# Antibody Fv variants against ribosomal protein uL29

The target is large ribosomal subunit protein uL29 from Dehalococcoides mccartyi.

Target sequence: MNISDIRGLSDTEIKKKLEDSHKELFELRLKLSTRQLVNHRELPRVKNDIARILTVMRERELQIR

Starting Fv, numbered sequentially along its heavy chain (HC) and light chain (LC): VH: QVQLVQSGAEVKKPGASVKVSCKASGYTFTDYLIHWVRQAPGQGLEWMGYIYPGNGKTKYNEKFRGKATMTSDTSASTAYMELSSLRSDDTAVYYCAREEIFPGPLDYWGQGTTVTVSS VL: DIVMTQSPSTLSASVGDRVTITCKASQDIFFGLAWYQQKPGKAPKLLISDTDDLESGVPSRFSGSGSGTEFTLTISSLQPDDFATYFCQQGLYTPYTFGQGTKLEIK

Backbone model:
């Protein structure tokens, strides 16, 4: 999910997206700890999505975009 | 090398005010948040709020709204926190600490400023 | 406000021991936990961010784990330099909150 898509979300939608992305991250870490097969790109992708979401949320909080 | 250098210890009487400074060096002052954290004697750490020097935006822990006022001077790379109407239970060490504009940990801390409020 | 509860409040151990400090959050904070070390008369020093990300220059005997509401800091082989108070902190939701601290004493 790119940053322009995230910037189009409302405050309510972005908080929901953050929660959903954290749940996805938890599930991926659980699968790795139980040796289930996962796509090797999924963990970095989810972490990058969370970082982008947090960036947009901080920009709104500081009123800089 | 990142440094946060705070003003010296203060002894105040109840009802007075105090302004603590936090001078930053070794990084771009306006790219980071400055947080204020207090530690009462023998106690844990308590988050008071932050200022973003880039535009002066602040966020306060509601517990300290009206007690603390956070400001900055970008030309001096210095953040300030003023405590008003001091009481003896405001006696603490006050730290400034830095956070990246992107949410993260408090990676560098000032040395602390001891404020003692006694009659 | 999210309450961060550490256990134990005081821990006595010998050099070479493996020690574990626990931090519990009153709400789900996912992986948004940091650990700090504080020595007497000094500012806190960041050890670990995001549950398990070791800060540069921190010895590898320190490690973190956990998720959700339960987190641990582990020192695999205690050294004399590790005598300090340790704090956990959540930085996900304001007001940011710290655990009450764990004082690690060397026997």
């Amino acid at each position: 999910m790119n940053i322009s898509d995230i910037r189009g979300l409302s405050d309510t939608e972005i908080k929901k997206k953050l929660e959903d992305s954290h749940k996805e991250l938890f599930e991926l870490r659980l699968k790795l700890s139980t040796r289930q097969l996962v796509n090797h790109r999924e963990l970095p992708r989810v972490k990058n999505d969370i970082a982008r979401i947090l960036t947009v949320m901080r920009e709104r909080e500081l009123q800089i975009r | 090398q990142v440094q946060l250098v705070q003003s010296g210890a203060e002894v105040k009487k109840p009802g007075a005010s105090v302004k603590v400074s936090c001078k930053a060096s070794g990084y771009t002052f306006t790219d980071y948040l400055i947080h204020w954290v207090r530690q009462a004697p023998g106690q844990g750490l308590e988050w008071m709020g932050y200022i973003y020097p880039g535009n002066g935006k602040t966020k306060y822990n509601e517990k300290f709204r009206g007690k603390a006022t956070m400001t900055s001077d970008t030309s001096a790379s210095t953040a300030y926190m003023e405590l008003s109407s001091l009481r003896s239970d405001d006696t603490a060490v006050y730290y400034c600490a830095r956070e990246e504009i992107f949410p993260g940990p408090l990676d560098y801390w000032g040395q602390g400023t001891t404020v003692t409020v006694s009659s | 406000d999210i309450v961060m509860t550490q256990s134990p409040s005081t821990l006595s151990a010998s050099v070479g021991d493996r020690v574990t400090i626990t931090c519990k959050a009153s709400q789900d904070i996912f992986f948004g936990l940091a650990w700090y070390q504080q020595k007497p008369g000094k500012a806190p020093k960041l050890l670990i961010s995001d549950t398990d990300d070791l800060e540069s220059g921190v010895p590898s005997r320190f490690s973190g784990s956990g998720s959700g509401t339960e987190f641990t800091l582990t020192i695999s082989s205690l050294q004399p330099d590790d005598f300090a108070t340790y704090f956990c902190q959540q930085g996900l939701y304001t007001p940011y909150t710290f655990g009450q601290g764990t004082k690690l004493e060397i026997k």

Every structure and outcome described here is a model prediction, and none is an experimental result.

1. Combining HC Y50N, HC I101Q and HC P103E likely disfavors complex formation, by a large predicted margin. In the starting design, HC Y50 in CDR-H2 hydrogen-bonds to target E61 and rests against E61 and L62. In CDR-H3, HC I101 touches target L62 and bonds to R58 through its own backbone, while HC P103 lies against target L54 and R58. The candidate cannot be placed reliably on the target, so its contacts are unknown. Polar and charged side chains probably suit these leucines poorly, but no single change can be blamed. The starting design remains the current lead.

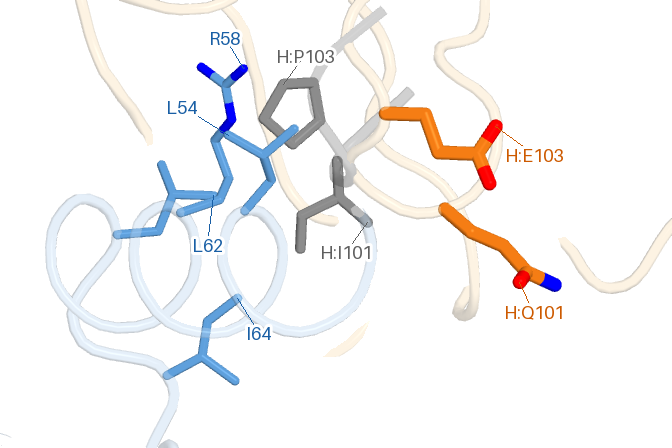
HC P103E and HC I101Q are shown with target L54, R58, L62 and I64, with old side chains in gray, new ones in orange and target residues in blue. In every panel, a dashed line is a polar contact in that particular model; a bond that most other predictions lack is treated as absent in the text.

2. The set of HC L33F, HC Y50F and HC P103T appears to impair predicted binding severely. HC L33 in CDR-H1 and HC Y50 both touch target L62 in the current lead, and HC P103 meets target L54 and R58. No dependable arrangement of the complex emerges for this candidate. Phenylalanine adds bulk at HC 33 and removes the hydroxyl at HC 50, while threonine gives up proline's hold on the loop backbone. Any of these could contribute, and none is kept.

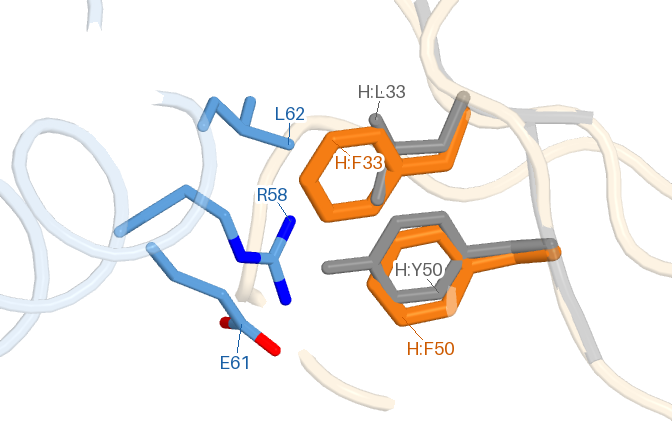
HC Y50F and HC L33F are shown near target R58, E61 and L62, with the variant laid onto the earlier design's pose.

3. The joint effect of HC K57R, HC F102G and LC F30I on predicted binding is favorable. In CDR-H2, HC K57 touches only target L62, whereas arginine also reaches Q63 and hydrogen-bonds to it. HC F102 in CDR-H3 lies against target T55, which glycine only grazes. In CDR-L1, LC I30 keeps the contact that phenylalanine makes with target H22. Elsewhere, HC Y52 gains contact with target I64, HC I101 with target R58, and LC F31 with target I50. HC L33 leaves target L62, and the hydrogen bonds from HC Y50 to target E61 and from the HC E100 backbone to target R58 disappear. Removing bulky rings may let the loops settle differently, though the changes are not separated here. All three carry forward in the new current lead.

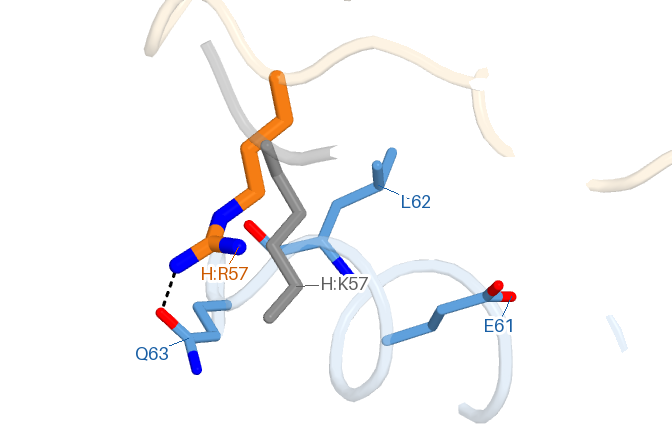
HC K57R is shown with target E61, L62 and Q63.

4. The HC I101W variant is predicted to bind the target less strongly than the current lead. Isoleucine fits against target R58 and I64, with its backbone hydrogen-bonded to R58. Tryptophan loses these contacts and only brushes target T55. HC Y50 regains its bond to target E61, LC D50 and LC S67 pick up target R29 and F26 respectively, and LC F31 leaves target A51. The indole is probably too large for this spot and shifts the binder, with the new contacts failing to compensate. Isoleucine stays.

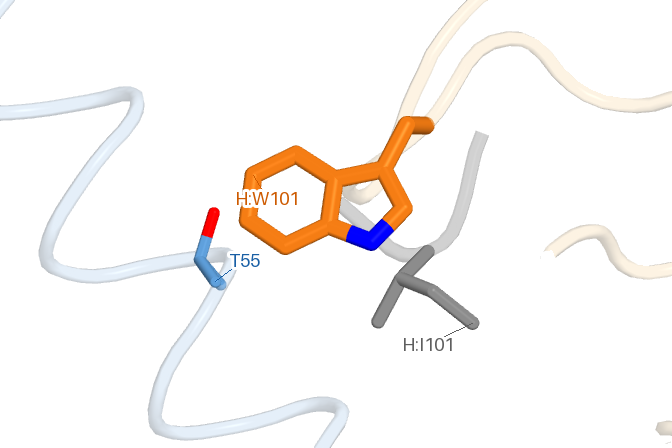
HC I101W is shown with target T55, with the old binder laid onto the new pose.

5. The HC G102K change helps predicted binding. Where glycine has only a glancing contact with target T55, lysine lies against A51, a helical turn away. LC F31 gives up its own contact with target A51, and LC T51 gains one with target R29. No salt bridge is seen for the lysine, so the benefit may come from its aliphatic stem, or from a loop less flexible than glycine allows. This candidate becomes the current lead.

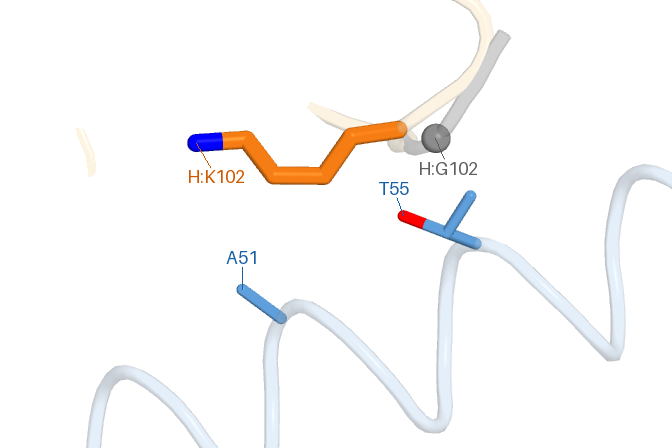
HC G102K is shown with target A51 and T55.

6. Predicted binding by the variant with HC K59R, HC E99D and HC P103A trails far behind that of the current lead. Before the changes, HC K59 in CDR-H2 forms a salt bridge with target E61, HC E99 in CDR-H3 forms one with target R58, and HC P103 sits against target L54 and R58. The candidate has no trustworthy placement from which to read new contacts. Both charges are conserved, which suggests that side-chain reach and shape, the proline ring, or both matter here. Every candidate that replaces HC P103 fares badly, but always alongside other changes, so its own share is uncertain. The current lead stands.

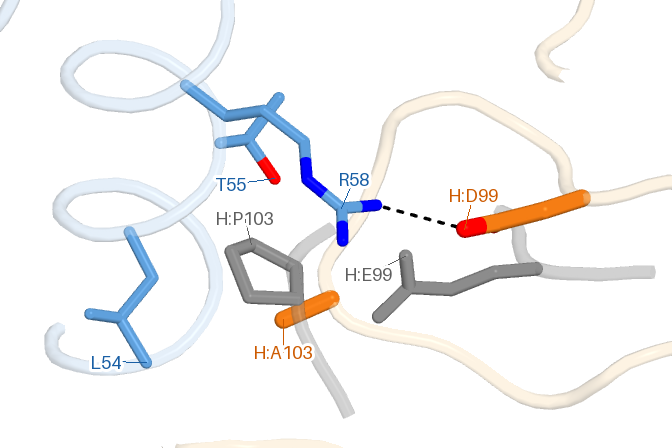
HC P103A and HC E99D are shown with target L54, T55 and R58.

7. HC R57K likely leaves complex formation about the same, according to the prediction. Arginine touches target L62 and Q63 and hydrogen-bonds to Q63 and the L62 backbone, while lysine keeps only the contact with L62. Those hydrogen bonds therefore seem to add little, perhaps because water competes for them. This reversal also hints that the gain in candidate 3 owes more to its other changes, although the background now differs. Arginine is retained.

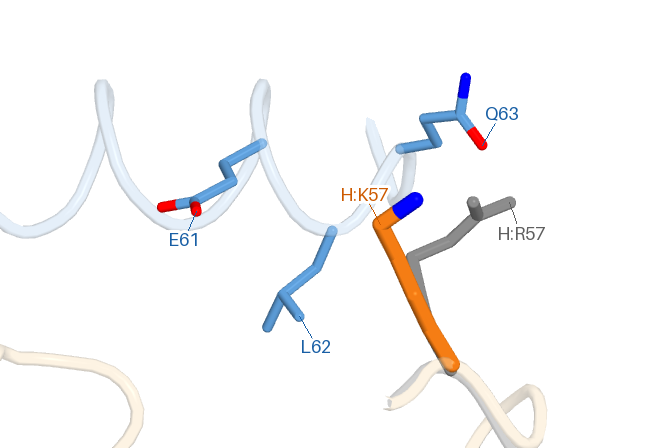
HC R57K is shown with target E61, L62 and Q63.

8. HC R57M appears to have essentially no effect on predicted binding. Methionine lies along target L62 and Q63 as arginine does, without the charge or the hydrogen bonds. Together with the lysine result, this suggests that a long, flexible side chain covering target L62 is enough at this position. The current lead is unchanged.

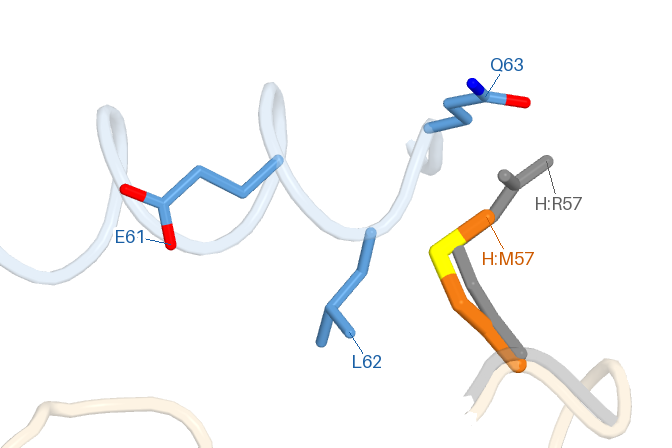
HC R57M is shown with target E61, L62 and Q63.

9. The effect of LC F31L on computed binding is about neutral. In the current lead, this CDR-L1 phenylalanine rests on target I50 and L54. Leucine keeps I50 and trades L54 for K47, along the same face of the target helix. One nonpolar contact seems to stand in for another, with no evident need for an aromatic ring. The change is not carried forward.

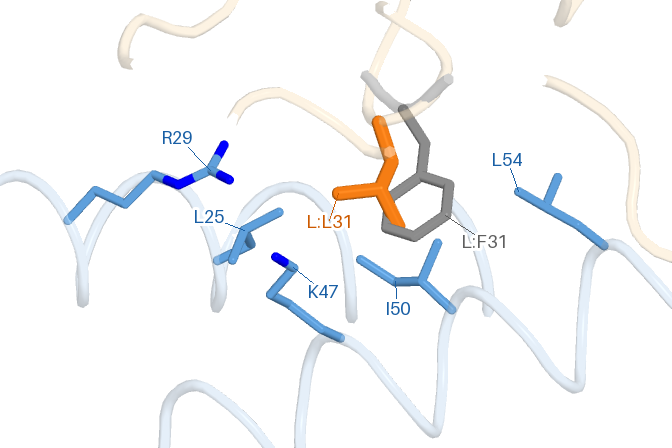
LC F31L is shown with target L25, R29, K47, I50 and L54.

10. The HC Y50G variant is expected to bind far less strongly than the current lead. The tyrosine sits against target L62, and without it the binder cannot be positioned with any confidence. Since this change comes alone, it shows that the position matters in its own right. The current lead lacks the earlier hydrogen bond from HC Y50 to target E61, so the likelier causes are a cavity where the ring sits and a looser CDR-H2 backbone. Tyrosine stays.

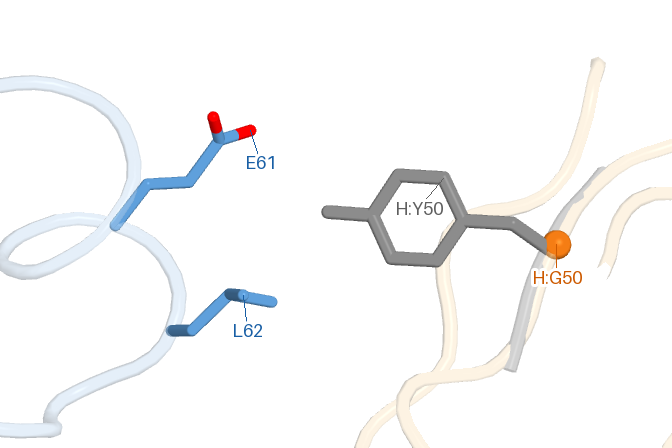
HC Y50G is shown near target E61 and L62, with the variant laid onto the earlier design's pose.

11. The LC F31M change is roughly neutral for modelled binding. Methionine touches target K47, I50 and A51, compared with I50 and L54 for phenylalanine. As with leucine, the contact with target I50 persists while the neighboring ones vary. The position seems to accept nonpolar side chains of several shapes, and the current lead keeps phenylalanine.

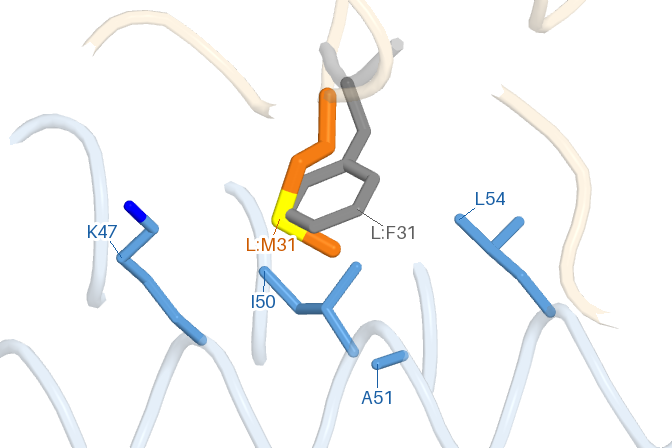
LC F31M is shown with target K47, I50, A51 and L54.

12. Predicted binding by the LC I30M variant surpasses that of the current lead. Isoleucine meets only target H22, whereas methionine also reaches L18, L25 and I50. Its longer, unbranched side chain probably fits into the nonpolar surface between the target's helices. Nearby, LC D28 gains contact with target H22 and a salt bridge to R29, and HC L33 returns to target L62. The gain comes even though HC K102 leaves target A51 and LC F31 leaves target I50 and L54. This candidate becomes the current lead.

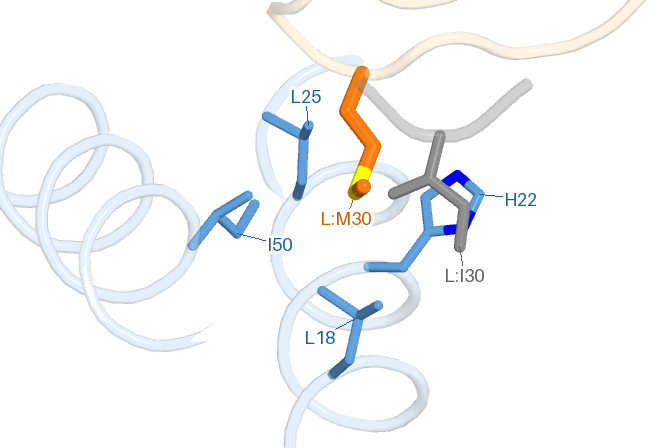
LC I30M is shown with target L18, H22, L25 and I50.

13. HC N55L likely disfavors complex formation in the model. In CDR-H2, the asparagine hydrogen-bonds to the backbone of target L62, where the helix ends. Leucine is similar in size but has no polar group, and it only skims target L62, Q63 and I64. Such loose contact apparently cannot replace the bond, and the change is dropped.

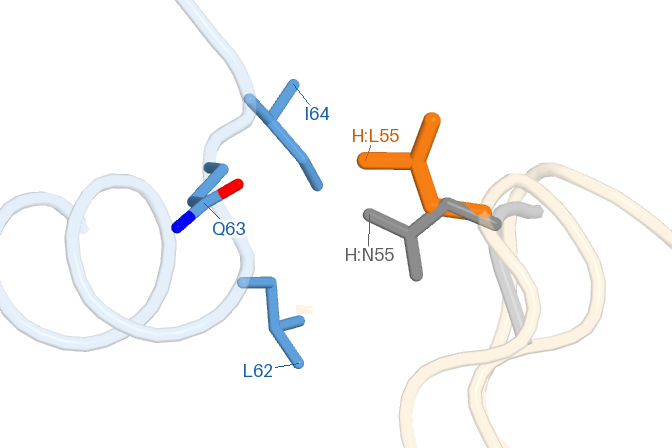
HC N55L is shown with target L62, Q63 and I64.

14. HC L33D appears to impair modelled binding greatly. The leucine lies against target L62, alongside HC Y50 and HC Y52. With aspartate, the complex is too uncertain for contacts to be assigned. A plausible reason is that a carboxylate is costly to bury in this nonpolar cluster. The leucine's contact with target L62 is absent in some earlier leads, so the added charge may matter more than the lost contact. Leucine stays.

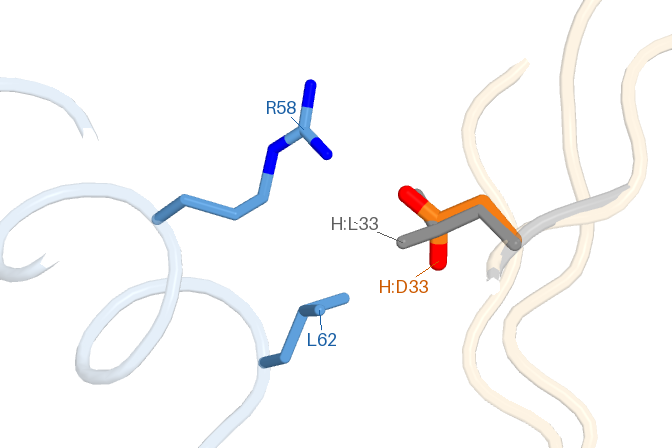
HC L33D is shown near target R58 and L62, with the variant laid onto the earlier design's pose.

15. The effect of HC N55D on predicted binding is detrimental. Aspartate loses asparagine's bond to the target L62 backbone and finds no lasting partner. HC Y50 and HC R57 no longer rest against target L62, and HC Y52 leaves target I64. New hydrogen bonds run from HC Y52 and HC R57 to the target backbone at L62 and E61 respectively, and LC F31 regains target I50, but these do not make up the difference. Neither aspartate nor leucine can donate a side-chain hydrogen bond, which suggests that the amide NH2 is what HC N55 contributes. The current lead stands.

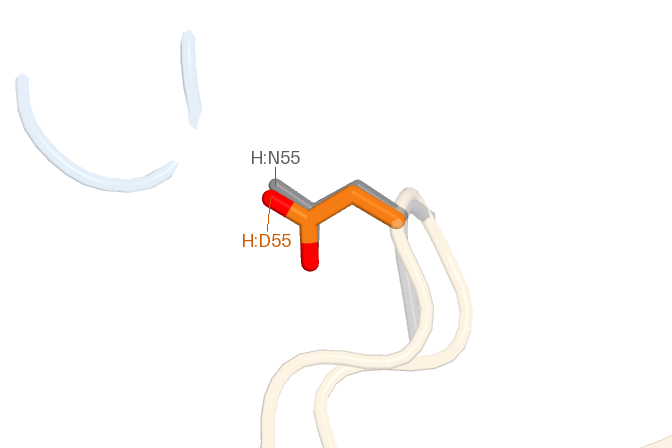
HC N55D is shown with the old binder laid onto the new pose, and no target residue is close enough to be drawn.

16. The variant with HC Y50R, LC D28L and LC D53L is computed to bind far less strongly than the current lead. Arginine at HC 50 exchanges tyrosine's contact with target L62 for a salt bridge to E61, but brings its positive charge close to target R58. LC D28 in CDR-L1 engages target H22 and R29, and LC D53 in CDR-L2 pairs with target K47, while neither leucine keeps a stable contact. HC K59 also loses its salt bridge to target E61, HC I101 leaves target I64, and LC M30 leaves target L25. HC K102 and LC F31 regain target A51 and L54 respectively. Charge repulsion, lost salt bridges and the missing ring may all contribute, and none of the changes is kept.

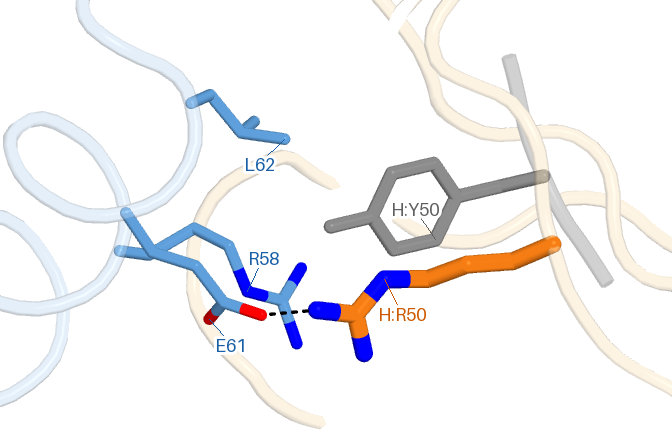
HC Y50R is shown with target R58, E61 and L62.

The best design overall is candidate 12, which differs from the start by HC K57R, HC F102K and LC F30M. Its predicted binding is far better than that of the starting design, and its interface is modelled with moderate confidence.

Final sequence: VH: QVQLVQSGAEVKKPGASVKVSCKASGYTFTDYLIHWVRQAPGQGLEWMGYIYPGNGRTKYNEKFRGKATMTSDTSASTAYMELSSLRSDDTAVYYCAREEIKPGPLDYWGQGTTVTVSS VL: DIVMTQSPSTLSASVGDRVTITCKASQDIMFGLAWYQQKPGKAPKLLISDTDDLESGVPSRFSGSGSGTEFTLTISSLQPDDFATYFCQQGLYTPYTFGQGTKLEIK

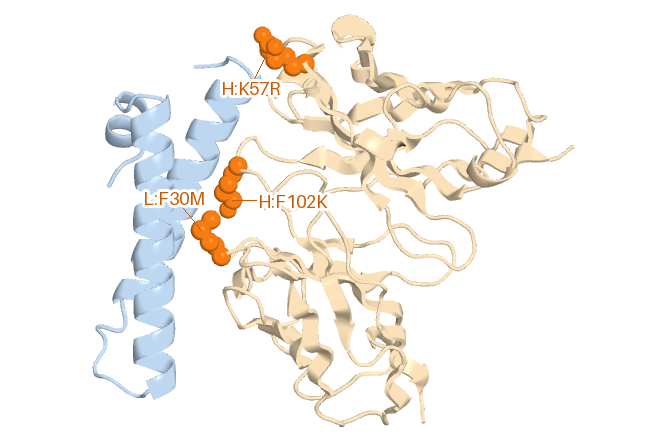
The whole final complex is shown with the target in pale blue, the binder in pale orange and the side chains that differ from the start as orange spheres.

The predictions favor a binder that surrounds target L62 with nonpolar and aromatic side chains at HC L33, Y50 and Y52, and offers its backbone a hydrogen-bond donor at HC N55. Target R58 is held by the acidic HC E99, the backbone and compact side chain of HC I101, the ring of HC P103 and a hydrogen bond from LC Y96. On the light chain, methionine is the best residue tried at LC 30, where it reaches target L18, H22, L25 and I50. LC D28 pairs with target R29, and LC D52 and D53 with target K47, though none of these acidic residues is tested alone.

There is more freedom at HC 57, where arginine, lysine and methionine fare alike, and at LC 31, which accepts phenylalanine, leucine or methionine. Lysine is preferred to glycine at HC 102, although the final contacts do not explain why. The predictions argue against aspartate at HC 33, loss of the side chain at HC 50, loss of the amide at HC 55 and a bulky ring at HC 101. On the weaker evidence of combined changes, they also favor leaving HC P103 and the existing salt bridges intact.